# Minibinder substitutions against ribosomal protein bS6

The target is the bacterial small ribosomal subunit protein bS6.

Target sequence: MERKYEGCFLLKTELTDEENEQEISFIEGQISNNGGKIVNNEIWGKKYLAYPIKKKTEAFYYFVYFTALPDSLALITEGLRRRENILRYLFLQRKRFPDLEKKEQV

Starting minibinder: GKIILELKVGNVVKTYEIEKKENSAEEIMEKIEPIFKEYKIEYYMATIENDDDESVIIENDPEALKEVISENIKKNKNIVITVEKMKIPQ

In silico complex, binder last:
Amino acid sequence: MERKYEGCFLLKTELTDEENEQEISFIEGQISNNGGKIVNNEIWGKKYLAYPIKKKTEAFYYFVYFTALPDSLALITEGLRRRENILRYLFLQRKRFPDLEKKEQV
Amino acid sequence: GKIILELKVGNVVKTYEIEKKENSAEEIMEKIEPIFKEYKIEYYMATIENDDDESVIIENDPEALKEVISENIKKNKNIVITVEKMKIPQ
């Protein structure tokens, strides 16, 4: 049974805009090439950490919303760990995707 | 009330009662991490589910695991953690 996921990715803040785009492209590719279907995303950009990563003062936040089989997550994550520019990632299973209507009108 | 944490590693299920206090997440981690070593789990995927059917999936990040446990304790939610052994990335 496919599930709804929110992937939360924290990238190094030292990246150029081009490097950020490369990492985002890689993340999305890992999802799409391994049985995931991307529904939407959010780029929050550089933020001071409000999360428990205590040794860093800020990170570049990227969120991706996708559907996938639970078994596909291991395949999706296989390439992500080798990316030095990705500081942390985790996935939340959702009942519903958040309402992103206002954020999509950029 | 008491918070129940259920740990599933392969076919083994272990159950812990947690009292809500300042260092409860640290104490629980001290109890469950030796189990990972006992079952030769060097690299893992952990799925943390709670009473509200919320799930968080974490790949081999003990600090994040402790933090998710802590958040559920603060919310008075029972927790089920399923740990799957994974291959160590090359």
């Amino acid at each position: 049974m496919e599930r709804k996921y929110e992937g939360c990715f924290l990238l190094k803040t030292e990246l150029t805009d081009e490097e950020n785009e490369q990492e985002i492209s890689f993340i999305e590719g890992q999802i799409s090439n391994n049985g995931g279907k991307i529904v939407n995303n959010e780029i929050w950009g550089k933020k001071y950490l409000a999360y428990p990563i205590k040794k860093k003062t800020e990170a570049f936040y990227y969120f991706v919303y996708f559907t996938a089989l639970p078994d596909s997550l291991a395949l999706i994550t296989e390439g992500l760990r080798r990316r030095e520019n990705i500081l942390r990632y985790l996935f939340l299973q959702r009942k519903r995707f958040p309402d992103l209507e206002k954020k999509e009108q950029v | 009330g008491k918070i129940i944490l259920e740990l599933k590693v392969g076919n083994v299920v272990k159950t812990y009662e947690i009292e809500k206090k300042e260092n409860s997440a640290e104490e629980i981690m001290e109890k469950i991490e030796p189990i990972f070593k006992e079952y030769k789990i060097e690299y893992y995927m952990a799925t943390i589910e709670n009473d509200d059917d919320e799930s968080v999936i974490i790949e081999n990040d003990p600090e994040a695991l402790k933090e998710v446990i802590s958040e559920n304790i603060k919310k008075n939610k029972n927790i089920v953690i399923t740990v799957e052994k994974m291959k160590i990335p090359q």

All structures and outcomes here come from computer prediction, and none has been confirmed by experiment.

## Step 1: Ser55 to Ala

Ser55 lies in the binder's fourth strand, where its backbone hydrogen-bonds to the backbone of target Gln93. With Ala in its place, the design ranks far lower than the parent sequence, which at this point is the starting design.

The variant has no reliable predicted placement on the target. Alanine can make the same backbone bond, so that contact alone does not explain the loss. The serine hydroxyl may help to hold the local structure.

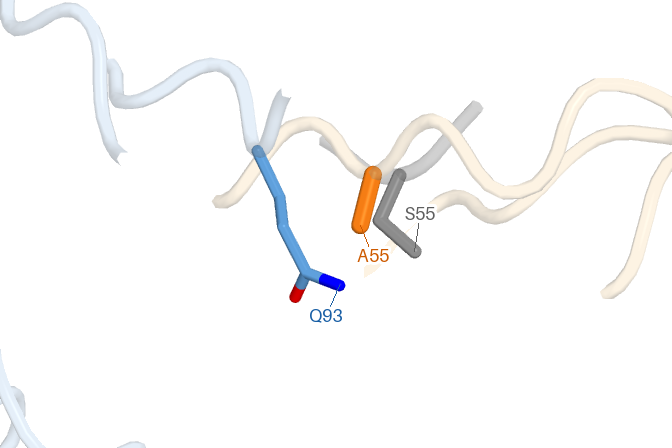
Binder Ser55 to Ala beside target Gln93, with the old side chain in gray, the new one in orange and target residues in blue. In every panel, a dashed line is a polar contact in that particular model; the description keeps to bonds found in a majority of the models.

## Step 2: Glu67 to Leu

Glu67, on the binder's second helix, forms a salt bridge with target Arg88. The Leu variant ranks far worse and is dropped.

The prediction no longer settles on a bound arrangement. Leucine offers no charge to pair with the arginine, which suggests that the salt bridge helps anchor this helix.

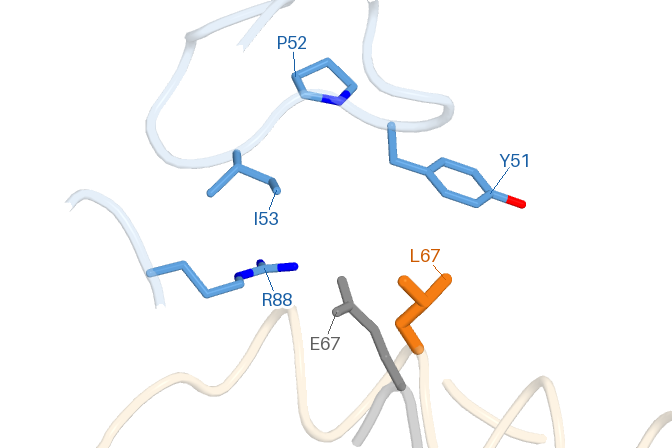
Binder Glu67 to Leu, with target Tyr51, Pro52, Ile53 and Arg88.

## Step 3: Glu63 to Asp

Glu63, on the same binder helix, only grazes target Pro52 and Arg88. Shortening it to Asp leaves the ranking about level, and the parent sequence keeps Glu.

Asp63 still brushes target Arg88. The charge is preserved and the original contacts are marginal, so there is probably little to lose here.

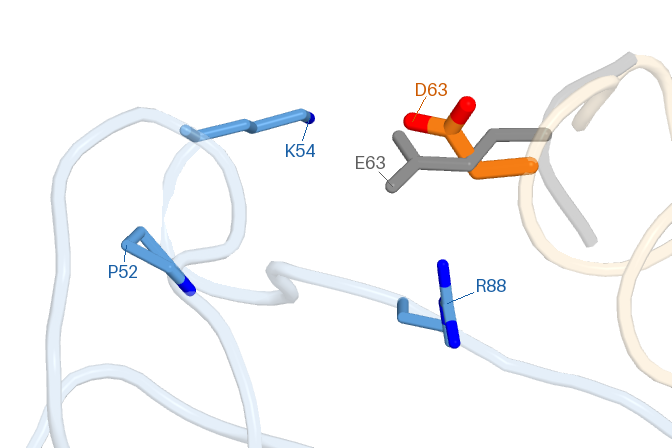
Binder Glu63 to Asp, with target Pro52, Lys54 and Arg88.

## Step 4: Ser55 to Tyr

This substitution puts an aromatic ring at binder Ser55, the strand residue whose backbone pairs with target Gln93. The result ranks far below the parent sequence.

No trustworthy complex emerges. Tyrosine has a hydroxyl but carries it much farther from the backbone. Taken with the Ala result, this suggests that the position needs a side chain that is both small and polar.

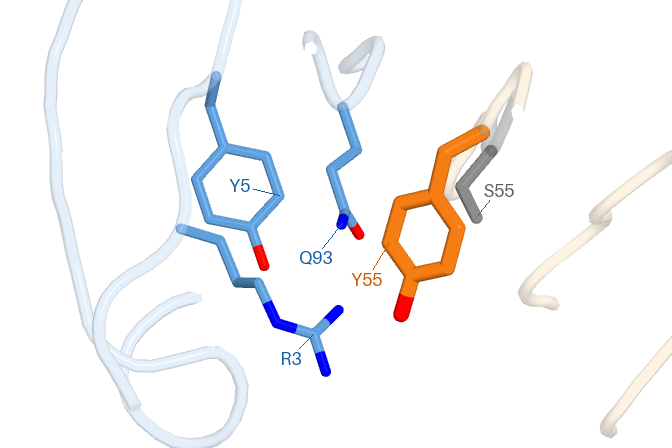
Binder Ser55 to Tyr, laid onto the earlier design's pose, with target Arg3, Tyr5 and Gln93.

## Step 5: Asp53 to Glu

Asp53 sits in the binder loop leading into the fourth strand and makes a salt bridge with target Lys95. Lengthening it to Glu ranks worse, so Asp stays.

The variant's position on the target is uncertain. Since both residues are acidic, charge alone seems insufficient. The shorter aspartate may present its carboxylate at a better distance or suit the loop's shape.

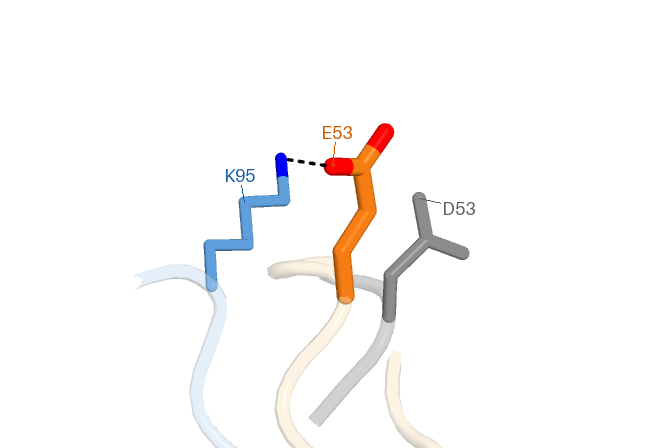
Binder Asp53 to Glu, with target Lys95.

## Step 6: Glu59 to Lys

Glu59, in the binder's fourth strand, hydrogen-bonds to target Thr77 and Tyr89. Reversing its charge with Lys gives a design that ranks far lower.

The model cannot dock this variant with confidence. A carboxylate accepts hydrogen bonds from hydroxyl groups, which lysine's charged amine cannot do. A positive charge may also be unwelcome near target Arg81.

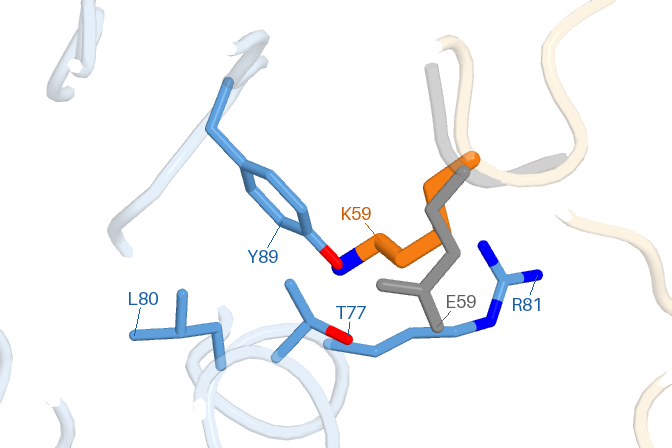
Binder Glu59 to Lys, laid onto the earlier design's pose, with target Thr77, Leu80, Arg81 and Tyr89.

## Step 7: Ile35 to Phe

Ile35 belongs to the binder's first helix and has no consistent contact with the target. The Phe variant ranks higher and becomes the parent sequence.

Phe35 also stays clear of the target, so contacts do not account for the gain. The larger ring may improve packing within the binder.

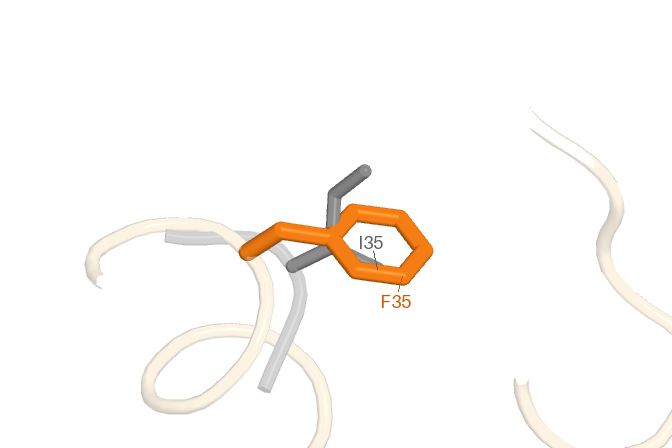
Binder Ile35 to Phe, with no target residue close enough to draw.

## Step 8: Ser55 to Ala

With Phe35 now in the binder, Ser55 still pairs with target Gln93 through the backbone. Replacing it with Ala ranks far worse, and the serine is kept.

As in step 1, the bound arrangement is unresolved. Whatever Phe35 contributes does not appear to make up for the missing hydroxyl.

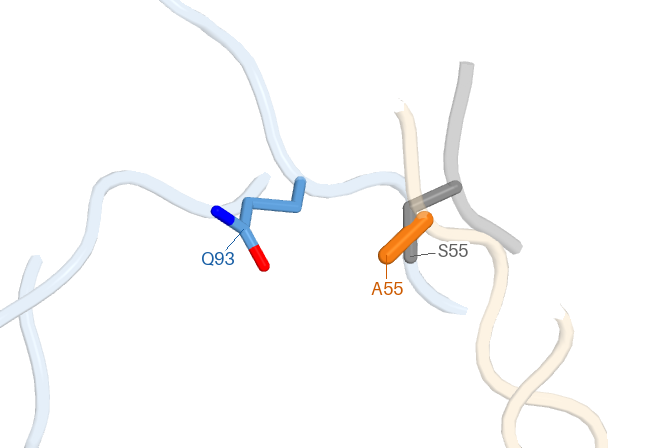
Binder Ser55 to Ala in the Phe35 background, with target Gln93.

## Step 9: Tyr43 to Arg

The binder's loop residue Tyr43 rests against target Arg81. Arg at this position ranks far lower than the parent sequence.

The prediction yields no dependable complex. An aromatic ring is a good partner for an arginine side chain, and the substitution probably trades that fit for repulsion between like charges.

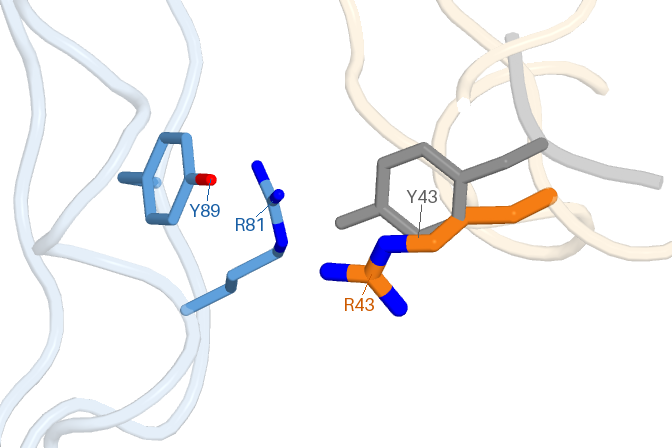
Binder Tyr43 to Arg, with target Arg81 and Tyr89.

## Step 10: Ile69 to Val

Ile69, in the binder's second helix, makes no lasting contact with the target. Trimming it to Val ranks better, and the substitution is carried forward alongside Phe35.

Val69 does not engage the target either, but binder Glu63 now forms a salt bridge with target Arg88. The smaller side chain may let the helix settle in a way that brings those charges together.

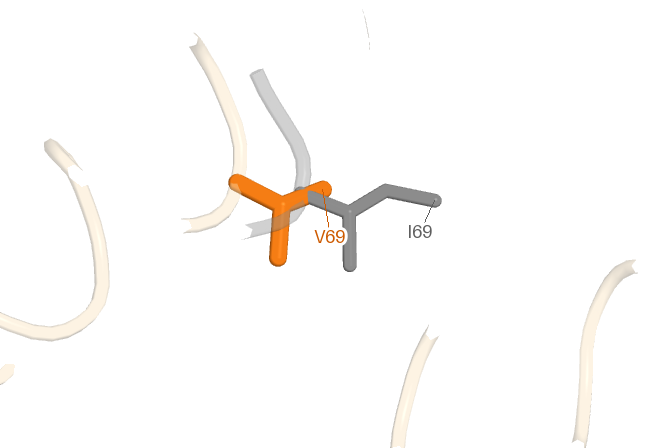
Binder Ile69 to Val, with no target residue near enough to show.

## Step 11: Ser55 to Ala

The parent sequence now carries Phe35 and Val69, and its Ser55 retains the backbone hydrogen bond to target Gln93. The Ala variant ranks far lower.

Once more the model finds no convincing placement. The same result in different backgrounds points to a local need for serine, although the backbone contact does not reveal why.

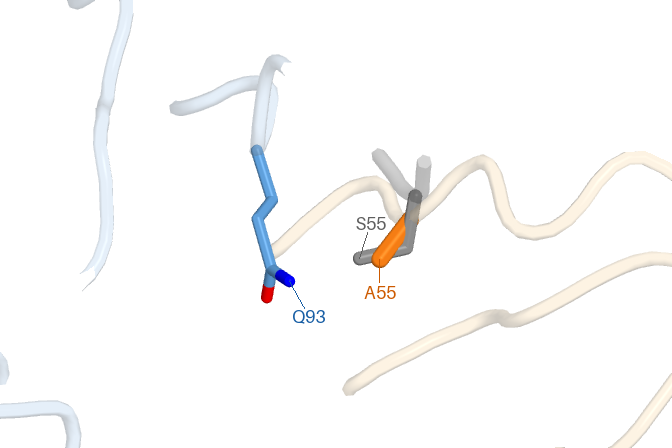
Binder Ser55 to Ala in the Phe35 and Val69 background, with target Gln93.

## Step 12: Asp52 to Phe

Asp52 is a binder loop residue, next to Asp53, with no regular target partner. Changing it to Phe ranks far worse, and the parent sequence is unchanged.

The backbone of Phe52 hydrogen-bonds to target Lys95. Binder Ser55 also gains a hydrogen bond to target Gln93, and binder Val56 leans on target Leu92. These added contacts do not explain the drop. Aspartate may support the loop's shape or add useful negative charge near the target lysine.

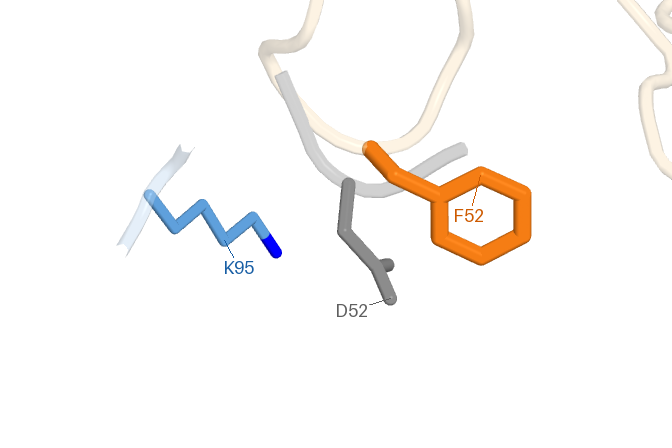
Binder Asp52 to Phe, with target Lys95.

## Step 13: Glu67 to Asn

In the current parent sequence, binder Glu67 lies against target Tyr51 as well as forming its salt bridge with target Arg88. With Asn here, the design ranks far lower and is set aside.

Its docking is too uncertain to interpret. Polar Asn and nonpolar Leu both fall well short of Glu, so the negative charge, perhaps together with its reach, is the likely requirement.

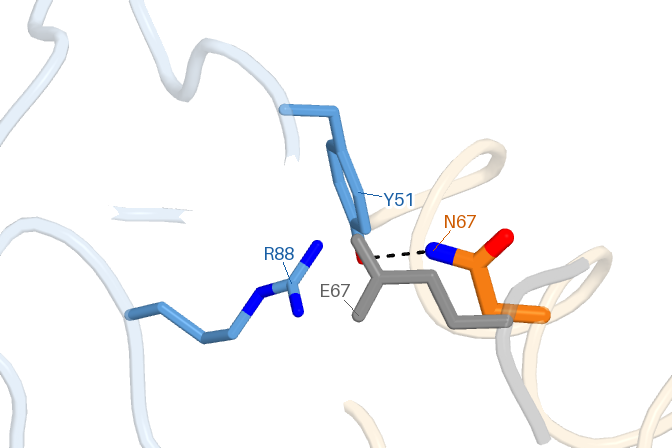
Binder Glu67 to Asn, with target Tyr51 and Arg88.

## Step 14: Asp52 to Met

Here the flexible, nonpolar Met replaces binder Asp52, which holds no stable contact with the target. This variant ranks far worse than the parent sequence.

No well-defined complex is predicted. Met and Phe differ in shape, but both remove the charge and add hydrophobic bulk. The loop seems to prefer a short acidic residue even without a direct partner.

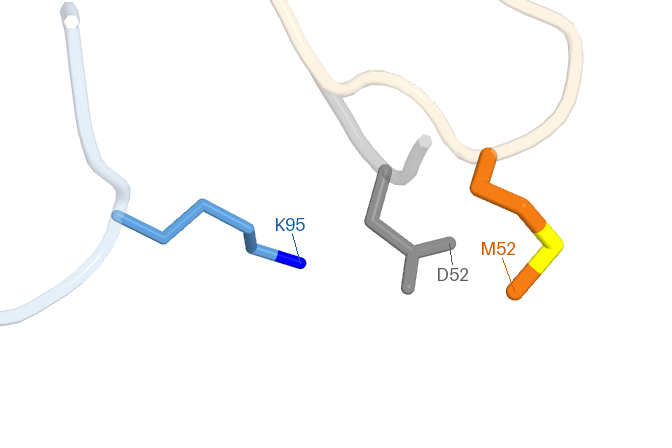
Binder Asp52 to Met, laid onto the earlier design's pose, with target Lys95.

## Step 15: Ile57 to Val

Ile57, in the binder's fourth strand, nestles against target Tyr5, Leu73 and Phe91 and shares a backbone hydrogen bond with Phe91. Val, one carbon smaller, ranks far lower and is not kept.

The binder shifts on the target. Val57 keeps the backbone bond and the contacts with target Tyr5 and Phe91, but loses Leu73 and meets Leu92 and Gln93. Binder Glu54 and Val56 come against target Leu92, and Glu54 gains a salt bridge with target Arg94.

Meanwhile, binder Glu59 loses its hydrogen bond to target Tyr89, and binder Asp61 and Glu63 lose their salt bridges with target Arg88. Isoleucine probably fills the hydrophobic patch in a way that keeps these polar groups aligned.

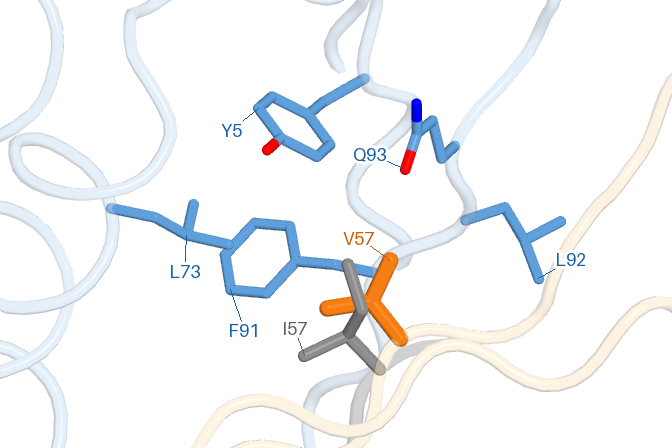
Binder Ile57 to Val, with target Tyr5, Leu73, Phe91, Leu92 and Gln93.

## Step 16: Asn72 to Arg

Asn72 sits on the binder's second helix without a persistent target contact. The design with Arg ranks higher, so Arg72 joins Phe35 and Val69 in the parent sequence.

Arg72 has no persistent target contact either. Elsewhere, binder Asp53 now lies closely against target Lys95, and binder Glu54 forms a salt bridge with target Arg94. The effect appears indirect, perhaps because arginine favors a helix more than asparagine does and steadies the fold.

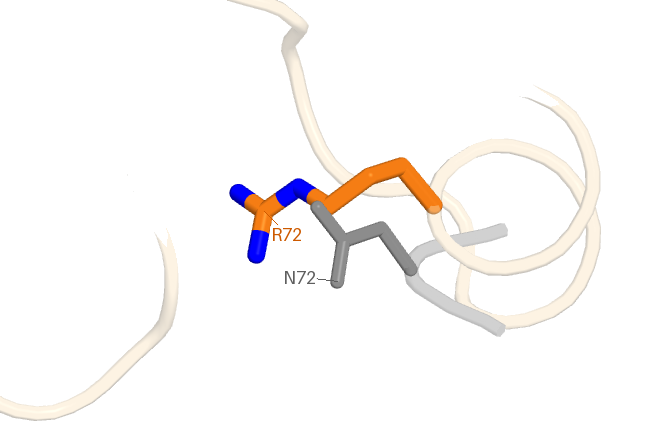
Binder Asn72 to Arg, with no target residue within drawing range.

## Step 17: Ser70 to Ala

Ser70 is another residue of the binder's second helix with no sustained target contact. The Ala variant ranks about the same, and Ser is retained.

Ala70 likewise stays out of the interface. This hydroxyl appears dispensable, unlike the one at binder position 55.

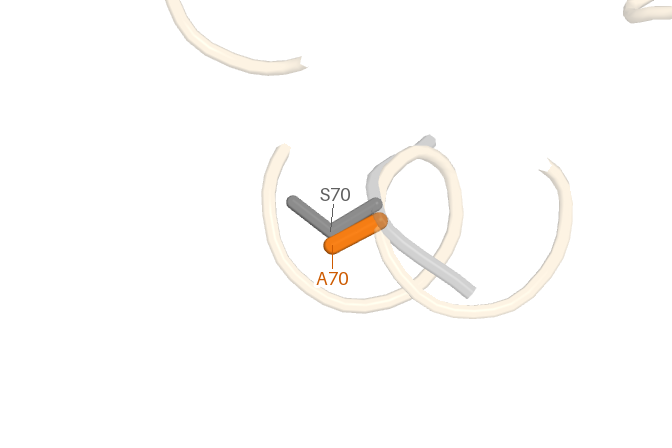
Binder Ser70 to Ala, with no target residue close enough to appear.

## Step 18: Val56 to Ala

Val56, in the binder's fourth strand, makes only glancing contact with target Phe91. Reducing it to Ala ranks lower, leaving the parent sequence as it is.

Ala56 lightly touches target Phe91 and Leu92, while binder Asp53 loses its close packing against target Lys95. Branched side chains such as valine favor strands, so Ala may loosen this strand and the loop before it.

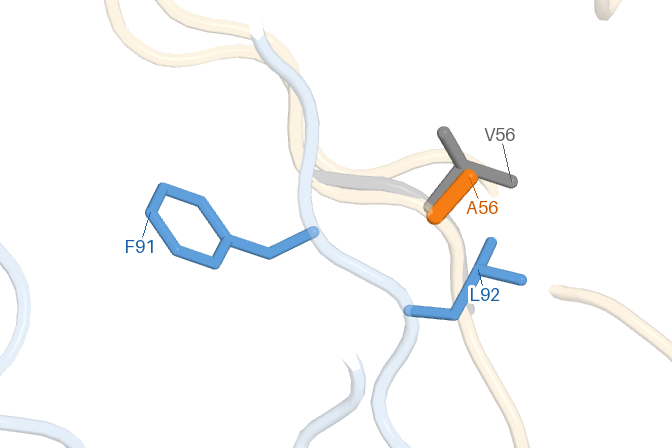
Binder Val56 to Ala, with target Phe91 and Leu92.

## The final design

The best design comes from step 16 and carries Ile35 to Phe, Ile69 to Val and Asn72 to Arg. It ranks far higher than the starting design, and its interface is predicted with confidence. None of these residues contacts the target consistently, so their benefit probably comes through the binder's own structure.

Final sequence: GKIILELKVGNVVKTYEIEKKENSAEEIMEKIEPFFKEYKIEYYMATIENDDDESVIIENDPEALKEVVSERIKKNKNIVITVEKMKIPQ

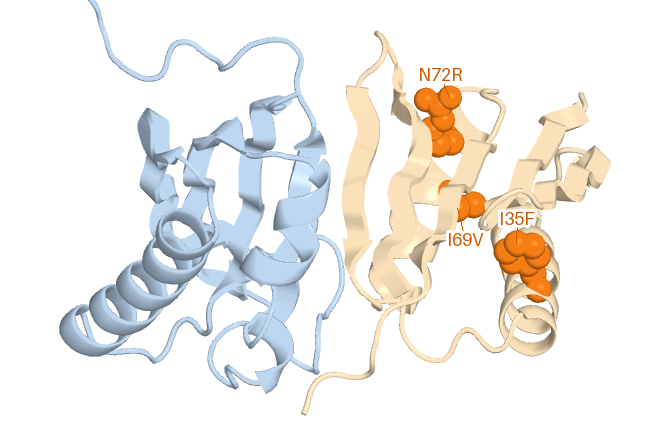
The whole final complex, with the target in pale blue, the binder in pale orange and the side chains that differ from the start as orange spheres.

## What bS6 wants from a binder

The predictions favor a binder strand paired with the target's strand, through backbone hydrogen bonds from binder positions 55 and 57 to target Gln93 and Phe91. Along it, they prefer small, polar Ser at 55 and branched Val at 56. Position 57 needs the full bulk of Ile against target Tyr5, Leu73 and Phe91, and Glu59 supplies an acceptor for target Thr77 and Tyr89.

Acidic binder residues flank this strand. Asp53 and Glu54 pair with target Lys95 and Arg94, while Asp61, Glu63 and Glu67 gather around target Arg88, with Glu67 also hydrogen-bonding to target Tyr51. Binder Tyr43 provides an aromatic partner for target Arg81. In contacts that no step tests, binder Met45, Ala64 and Met86 rest on target Leu73, Arg88 and Ala74 respectively, and binder Gln90 makes a backbone hydrogen bond to target Arg82.

In the binder, the predictions disfavor positive charge at 43 or 59, neutral residues at 67, hydrophobic residues at 52, a longer acid at 53, Ala or Tyr at 55, and smaller side chains at 56 or 57. They favor preserving these residues and seeking gains in the helices, at positions away from direct contact with the target.